The target was a CBS domain-containing protein from Streptosporangiaceae.

Target sequence: MLVREVMTAPVVTVPRTWTATQAVRLLCEKDITAAPVVDESGRMIGIVSEMDLLRGELEADPRAYLHFAAASDARPALEVEEVMTPNVKTVREDTDVLELVELLVTMGMKSVPVVRGDELVGIVSRRDLMRMLAAGGDDADQ

Starting antibody Fv (H: and L: mark heavy- and light-chain residues, numbered sequentially along each chain; target residues have no prefix): VH: EVKLQESGPSLVKPSQTLSLTCSVTGDSITSTSWSWIRQFPGNRLEYMGFVSQDGSAYYNPSLKSRISITRDTSKNQYYLDLNSVTTEDTAVYYCANHYLDYWGQGTTVTVSS VL: DIELTQSPATLSVTPGNSVSISCRASQSATYPNASLRVFWYQQKSHESPRLLIKYLSTLESGIPSRFSGSGSGTDFTLSINSVETEDLAVYFCQQRVLRRVTFGGGTKLEIK

Structure prediction before any mutation:
Amino acid sequence: MLVREVMTAPVVTVPRTWTATQAVRLLCEKDITAAPVVDESGRMIGIVSEMDLLRGELEADPRAYLHFAAASDARPALEVEEVMTPNVKTVREDTDVLELVELLVTMGMKSVPVVRGDELVGIVSRRDLMRMLAAGGDDADQ
Amino acid sequence: EVKLQESGPSLVKPSQTLSLTCSVTGDSITSTSWSWIRQFPGNRLEYMGFVSQDGSAYYNPSLKSRISITRDTSKNQYYLDLNSVTTEDTAVYYCANHYLDYWGQGTTVTVSS
Amino acid sequence: DIELTQSPATLSVTPGNSVSISCRASQSATYPNASLRVFWYQQKSHESPRLLIKYLSTLESGIPSRFSGSGSGTDFTLSINSVETEDLAVYFCQQRVLRRVTFGGGTKLEIK
């Protein structure tokens, strides 16, 4: 089984300069838990997850969360690059799915970006892997 | 190609306000945050703060209420105001983008009677 | 607050030899991946700082491959393999944790 058979494509990305709030809205609108972060040339520089965004929002004062309906108290917006995980590992689309288990389970990555050469072509989450396992048939994969 | 250029007085008297301008070309100042950094005699660098893309600002606590960083989006410029300066504020002042990969050339400000 | 301590303060080297510059954070930041948000800058006389290494170990575009970064936890290192005379400069480490930016005190590299 190859990575391209379980990955989500096309991939939704976030520009590096977007605010954390804009990223939260995008993740919610697309019903996804993480997205690659890209620079002005479209090159991936990291990945931002729901947990990254939540930590950024709660960094100063958890009670600031309770004032979200009122004007913010002049706390400057965080940009996604400030909260993302930089230097993320990737896999190729033609890689065996077993390599994903190492990254998602053993190394604890939330999602793994999928590349073809230098081009970002997809992303795989633990949920994608679980969907694949749940749909398993009589096929004897190694 | 983002370029930043500092401008302002090179000499300021103690107790006055130091006011500097950073002119940005090659990018809109609403696309990201923009920083001020200063370098004292002896090379020590101090991050002063930034103005965010929504116009709010963050200040280094060591500068407390003396500092203000503002912007004018119609001129694509942002500003540093440092109140009540002393000779200890003598430094080279840099503007830079949020990620500190683009720096201005720096402007030397001397605080002296 | 986290302070960055660089050592040595001054380093003299013969061209062709290799050097390492140490940067130590006074404590671990509690924010995840703070040890990856380490940057190295080179500043030559009468110039502004120039980014060399971003995110601990990633070489900035246009920087010679003789420069490298490494580290973990609170200990970070800039390495220069086969130092060249043009590498005469002051070197700074920098860490960012959300909005907070801290610079090391600098290391002056002198050429013998």

All structures and binding outcomes were computed predictions, not measurements.

## Candidate 1

The replacement H:Y99→L left the predicted hold on the target neither tighter nor looser, and was not kept. In CDR-H3, tyrosine had hydrogen-bonded to E79 and lain against E79 and E81. Leucine retained only the E81 contact, suggesting that nonpolar bulk could serve without the hydrogen bond.

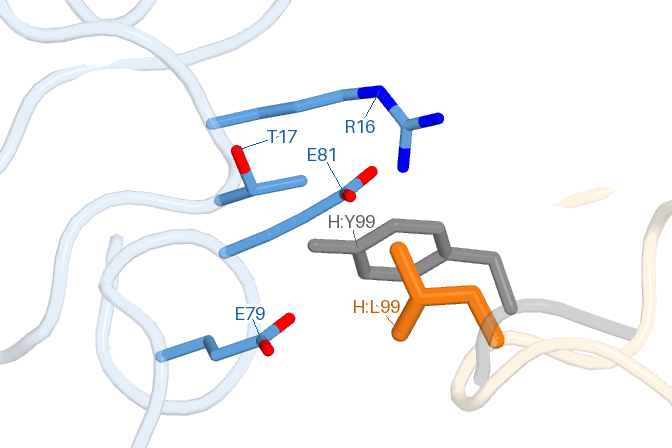
H:Y99→L near R16, T17, E79 and E81, with the old side chain gray, the new one orange and target residues blue. Each close-up shows one of several predicted models, with close polar atoms joined by dashes; the text goes by what most predictions agree on, which may be fewer bonds.

## Candidate 2

With H:T32→R, H:A57→W, H:Y58→W and L:N33→Q, predicted affinity fell below that of the parent sequence. H:R32 traded a hydrogen bond to E79 for a salt bridge with E40, the tryptophans reached A74 and P76, and L:Q33 bonded to T85. However, H:S31, H:S52 and H:Q53 lost contacts with T17, P76 and E79, respectively. The larger side chains may have unsettled these loops, and the set was dropped.

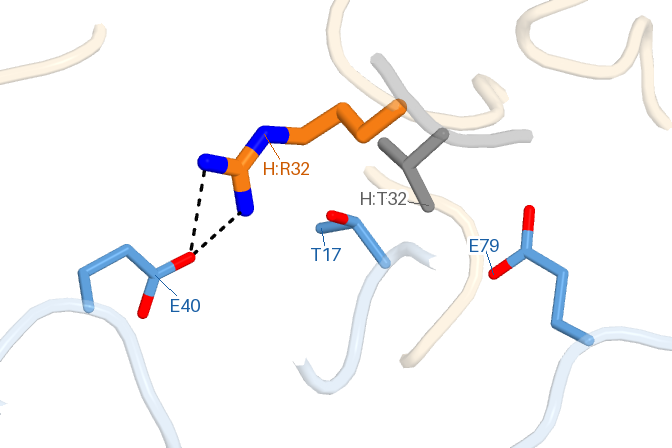
H:T32→R near T17, E40 and E79.

## Candidate 3

The binder with L:T30→S, L:S35→D, L:R37→Y and L:T58→Q was expected to bind about as avidly as the parent sequence, which stayed in place. Positions L:30 and L:35 made no stable target contact before or after. In CDR-L1, L:Y37 preserved arginine's hydrogen bonds to the E81 and M84 backbone, lost that to E82, and rested against E82 and P86. L:Q58 still bonded to N87. Largely conserved bonding may explain the tolerance.

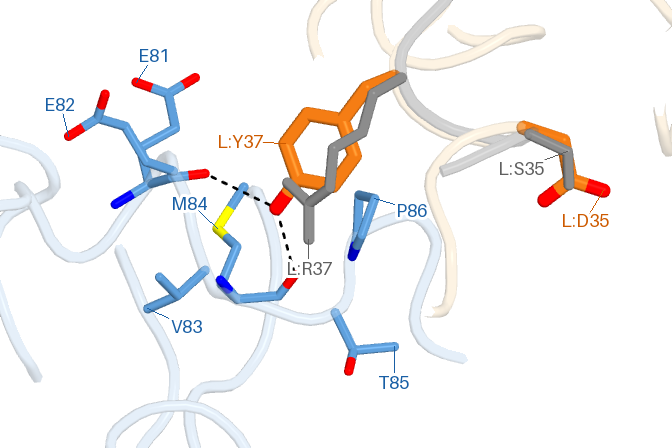
L:R37→Y and L:S35→D, with target residues E81 to P86.

## Candidate 4

The variant carrying H:F50→V, L:Y55→W, L:R96→I and L:L98→Y was predicted to bind less strongly than the parent sequence and was discarded. H:V50 no longer reached P76, L:W55 lacked tyrosine's hydrogen bond to E81, and L:I96 gave up a salt bridge with E82. Added contacts from L:Y98 to G56 and V83 apparently did not compensate, although no single replacement could be blamed.

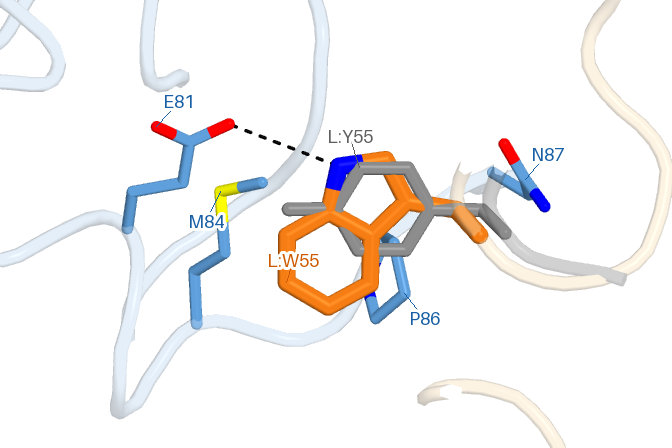
L:Y55→W near E81, M84, P86 and N87.

## Candidate 5

H:S56→V made the binder more potent at binding than the parent sequence in the prediction, and was carried forward. This CDR-H2 serine had only grazed the loop from A74 to A77, whereas valine settled against A74, R75 and P76. Its branched, nonpolar side chain probably covered the alanine and proline more effectively.

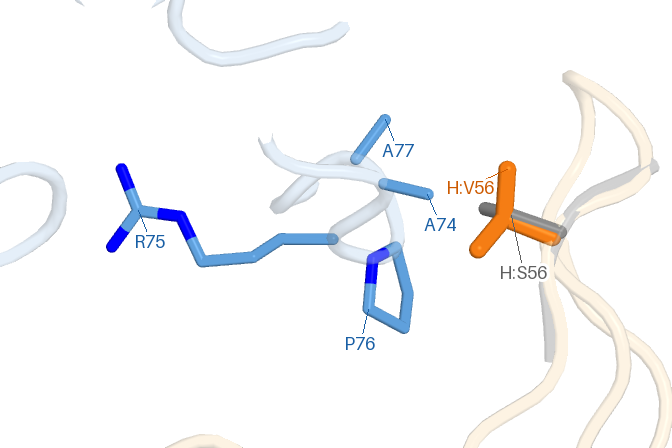
H:S56→V beside A74, R75, P76 and A77.

## Candidate 6

Against the target, the form with H:Q53→P, H:D101→Y, L:Y31→I and L:L36→A was predicted to perform far worse than the parent sequence, and was set aside. Proline, which cannot donate hydrogen bonds, lost glutamine's bonds to E79 and the T17 backbone. L:I31 touched E59 in place of R55, and L:A36 scarcely reached P86. Together these losses plausibly outweighed new hydrogen bonds from H:Y101 to R16 and E81.

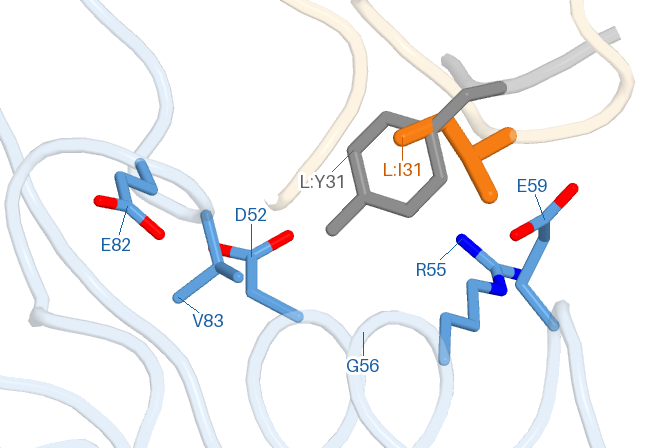
L:Y31→I near R55, E59, E82 and V83.

## Candidate 7

H:A57→S neither tightened nor loosened the modelled hold, and the parent sequence was retained. Both residues merely brushed P76, so the added hydroxyl at this edge of CDR-H2 apparently found no partner.

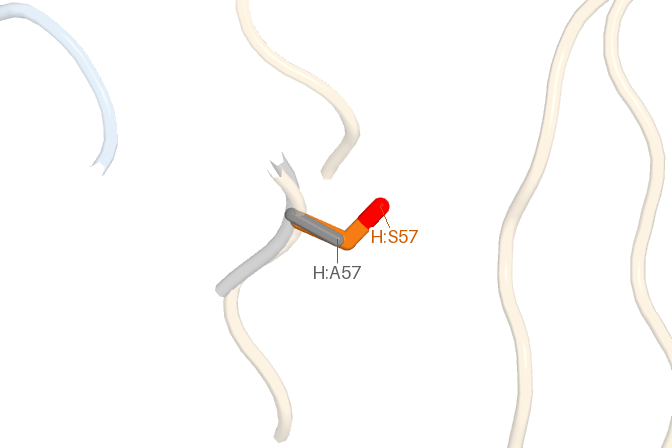
H:A57→S, with no target residue close enough to be drawn.

## Candidate 8

With L:R37→V, predicted affinity diminished relative to the parent sequence, so arginine stayed. It had hydrogen-bonded to the backbone of E81, E82 and M84, while valine only touched P86. New salt bridges from H:D101 to R16 and L:K54 to D39 did not offset the change. Given the tolerance of tyrosine in candidate 3, the position seemed to need a long hydrogen-bond donor more than a charge.

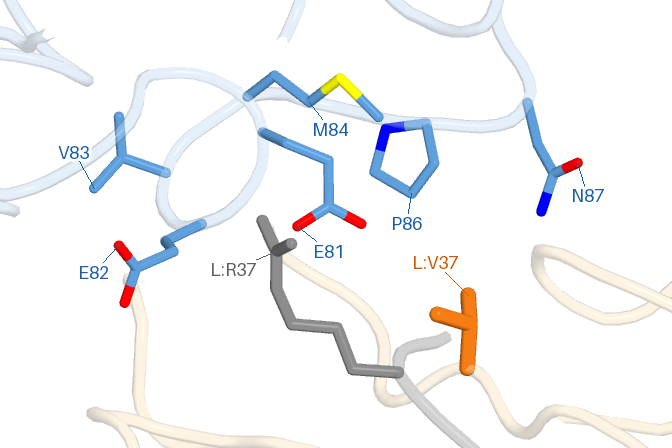
L:R37→V near E81, E82, M84 and P86.

## Candidate 9

The binder with L:L98→I was expected to bind more avidly and became the parent sequence. In CDR-L3, isoleucine kept leucine's contact with E59 and added A60, while nearby L:R100 formed a salt bridge with E59. Branching closer to the backbone may have seated the loop better, although L:R37 and H:Y99 lost hydrogen bonds to the target backbone.

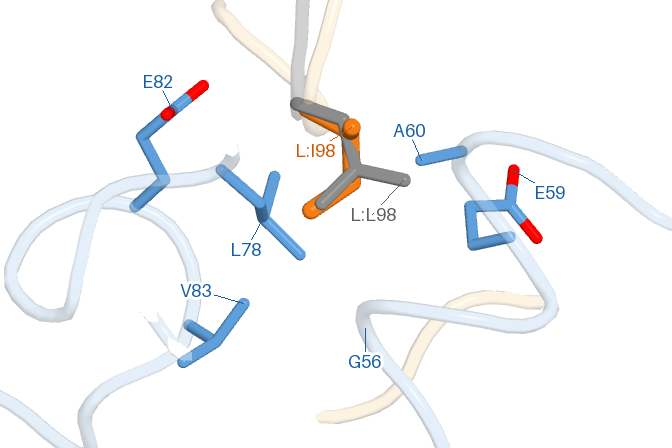
L:L98→I near G56, E59, A60 and E82.

## Candidate 10

The variant combining H:V56→S, H:H98→K, L:L36→R and L:T58→Q was predicted to bind more strongly than the parent sequence, and all four replacements were carried forward. In CDR-H3, histidine had hydrogen-bonded to E82, whereas the longer, positive lysine formed salt bridges with both E79 and E82. L:R36 kept leucine's contact with P86 and added a bond to its backbone. The restored H:S56 still met R75 and P76 but not A74, and L:Q58 lost threonine's bond to N87. Elsewhere, H:D54 paired with R75, while H:T32 lost its contacts with T17 and E79.

Better charge pairing was a plausible cause, but no replacement was isolated. In particular, the result did not show that serine was preferable to valine at H:56.

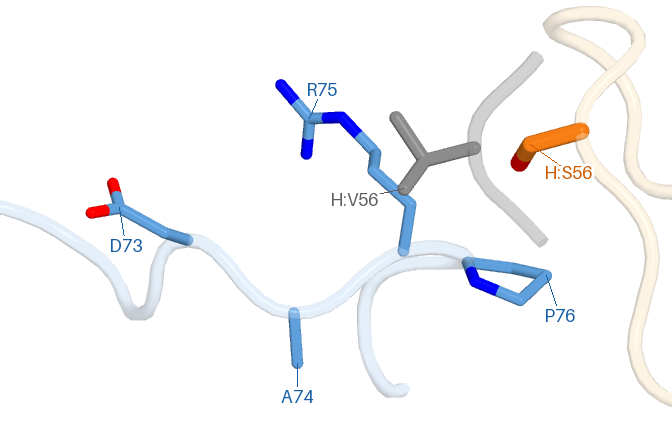
H:V56→S beside D73, A74, R75 and P76.

## Candidate 11

L:S61→N left predicted binding potency about equal to that of the parent sequence and was not adopted. Serine had barely reached R43, while asparagine hydrogen-bonded to it. Such a peripheral bond may gain little because it competes with water.

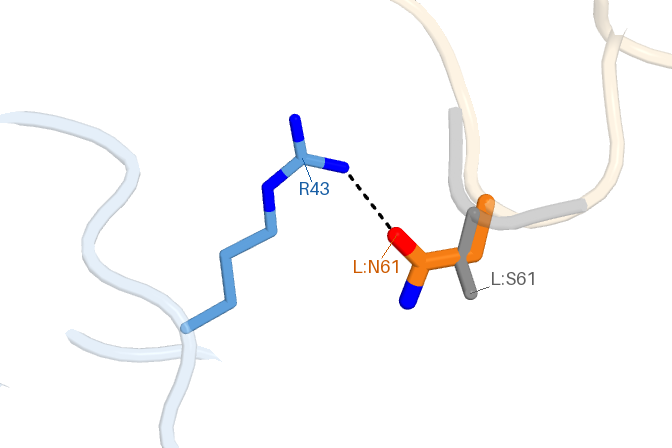
L:S61→N beside R43.

## Candidate 12

The form with H:S33→A, H:Y99→S, L:R36→I and L:I98→V performed far worse than the parent sequence in the prediction and was dropped. H:Y99 had by then lain against R16, T17, E79 and E81; serine offered only hydrogen bonds to R16 and E81. H:A33 lacked serine's hydroxyl but bonded to E79 through its backbone. L:I36 lost contact with P86, and L:V98 lost isoleucine's contact, which had shifted to E82. The salt bridges from H:K98 to E79 and H:D54 to R75 also disappeared. Reduced packing at several sites probably contributed.

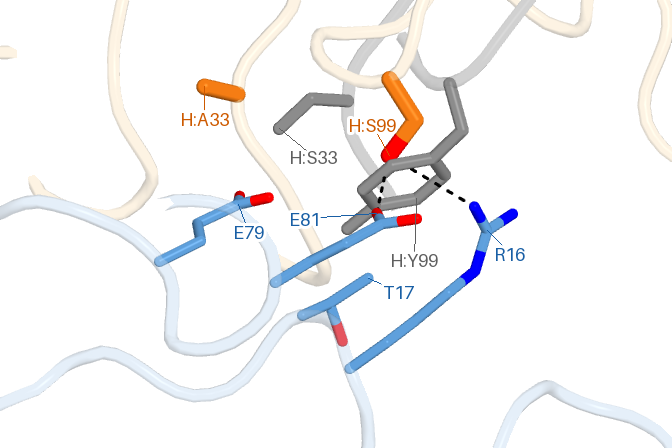
H:Y99→S and H:S33→A near R16, T17, E79 and E81.

## Candidate 13

H:Y99→D made the predicted hold far looser than that of the parent sequence, so tyrosine remained. Aspartate formed a salt bridge with R16 but surrendered the ring's broad contacts and placed a negative charge beside E81. H:S33 and H:Q53 also lost bonds to E79 and T17, respectively. Since leucine had been tolerated in an earlier background, lost bulk and charge repulsion were likelier causes than the missing hydroxyl.

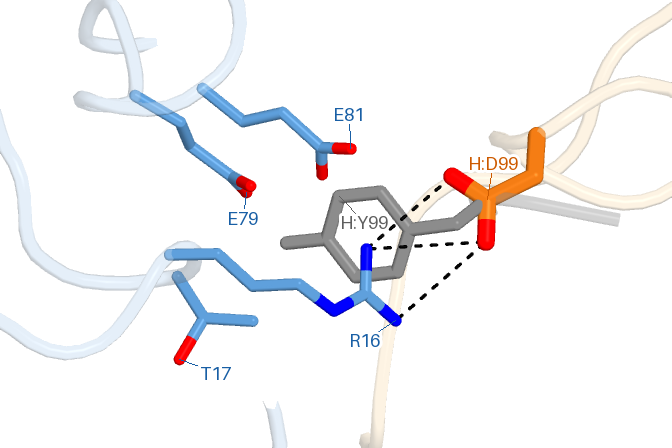
H:Y99→D near R16, T17, E79 and E81.

## Candidate 14

With L:Y31→F, predicted affinity stayed near that of the parent sequence, which was kept. The CDR-L1 ring still lay against E59 and exchanged R55 for V83. Tyrosine had made no hydrogen bond to the target here, so its hydroxyl appeared dispensable.

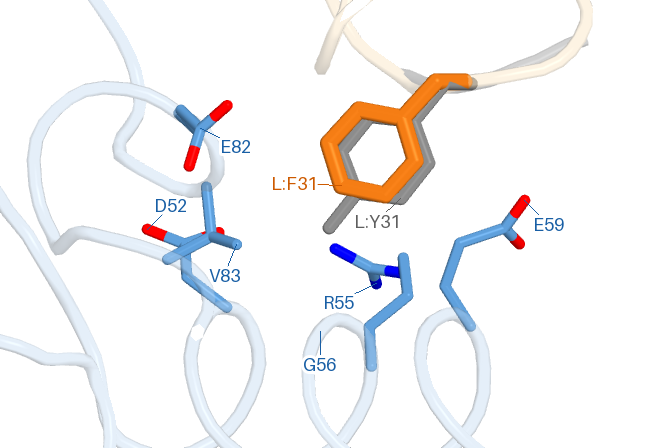
L:Y31→F near R55, E59 and V83.

## Candidate 15

The binder with L:R99→I was expected to bind far less avidly than the parent sequence and was discarded. This CDR-L3 arginine had hydrogen-bonded to the backbone of P76 and A77 and formed a salt bridge with E82. Isoleucine, shorter and nonpolar, only skimmed L78. H:D54, H:S56 and H:Y58 also lost contacts with R75 or P76, suggesting that arginine helped position this target loop against the heavy chain.

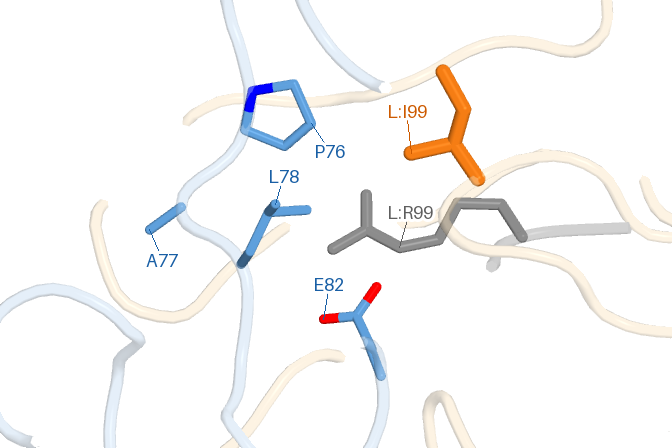
L:R99→I near P76, A77, L78 and E82.

## Candidate 16

The L:S61→T variant was predicted to bind about as strongly as the parent sequence and was not retained. Like serine, threonine made only glancing contact with R43, consistent with a minor role for this CDR-L2 position.

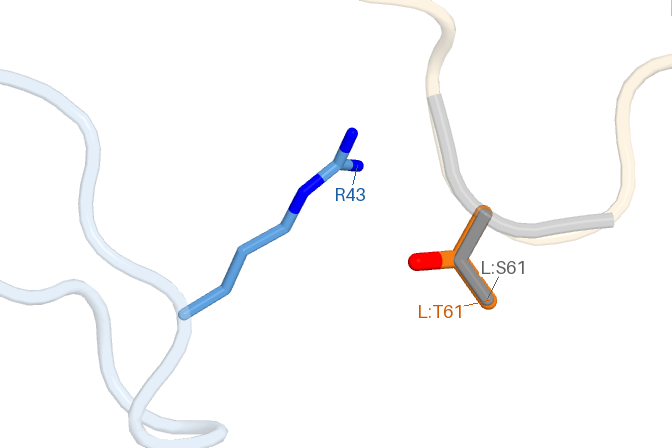
L:S61→T beside R43.

## Candidate 17

L:Q58→V left the binder about as potent as the parent sequence in predicted binding, and glutamine was kept. Glutamine had loosely approached M44, I45 and N87, whereas valine rested against N87. This part of CDR-L2 seemed to accept either polar or nonpolar side chains.

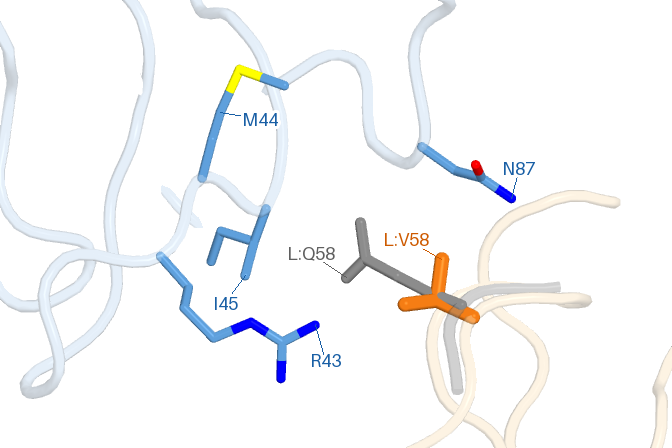
L:Q58→V near R43, M44, I45 and N87.

## Final design and target preferences

The best design was candidate 10, with the sequence: VH: EVKLQESGPSLVKPSQTLSLTCSVTGDSITSTSWSWIRQFPGNRLEYMGFVSQDGSAYYNPSLKSRISITRDTSKNQYYLDLNSVTTEDTAVYYCANKYLDYWGQGTTVTVSS VL: DIELTQSPATLSVTPGNSVSISCRASQSATYPNASRRVFWYQQKSHESPRLLIKYLSQLESGIPSRFSGSGSGTDFTLSINSVETEDLAVYFCQQRVIRRVTFGGGTKLEIK

It differed from the start by H:H98→K, L:L36→R, L:T58→Q and L:L98→I, with H:56 back at serine. Its interface was modelled with confidence, and its predicted binding was far stronger than that of the starting design.

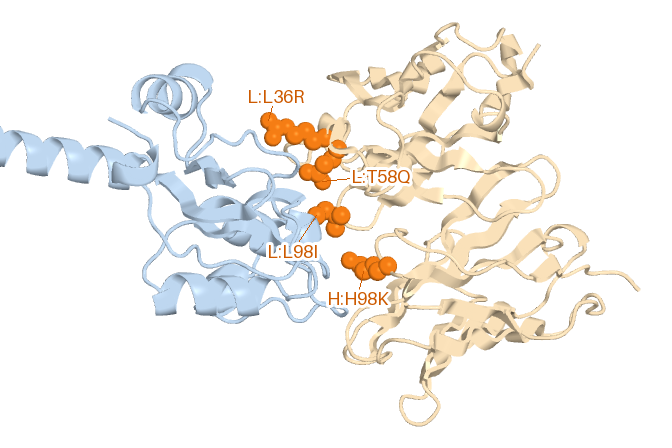
The final complex, with the target pale blue, the binder pale orange and side chains that differ from the start as orange spheres.

The predictions favored long hydrogen-bond donors, mostly positively charged, facing the acidic residues E79, E81 and E82 and the nearby backbone. Single replacements supported arginine at L:99 and L:37, although tyrosine was tolerated at L:37 within a set. H:K98 and L:R36 fitted the same pattern but were introduced only together with other replacements.

Packing favored a bulky, uncharged residue at H:99, isoleucine over leucine at L:98 and, when tested alone, valine over serine at H:56. H:F50 and H:Y58 against P76, L:Y55 across E81, M84 and P86, and the polar H:S33 and H:Q53 completed the main interface, though their individual contributions were not isolated. H:57, L:58 and L:61 tolerated the single replacements tried, and L:31 accepted either tyrosine or phenylalanine.

The predictions most clearly disfavored a short acidic side chain at H:99, beside E81, and shorter nonpolar residues in place of the arginines at L:37 and L:99.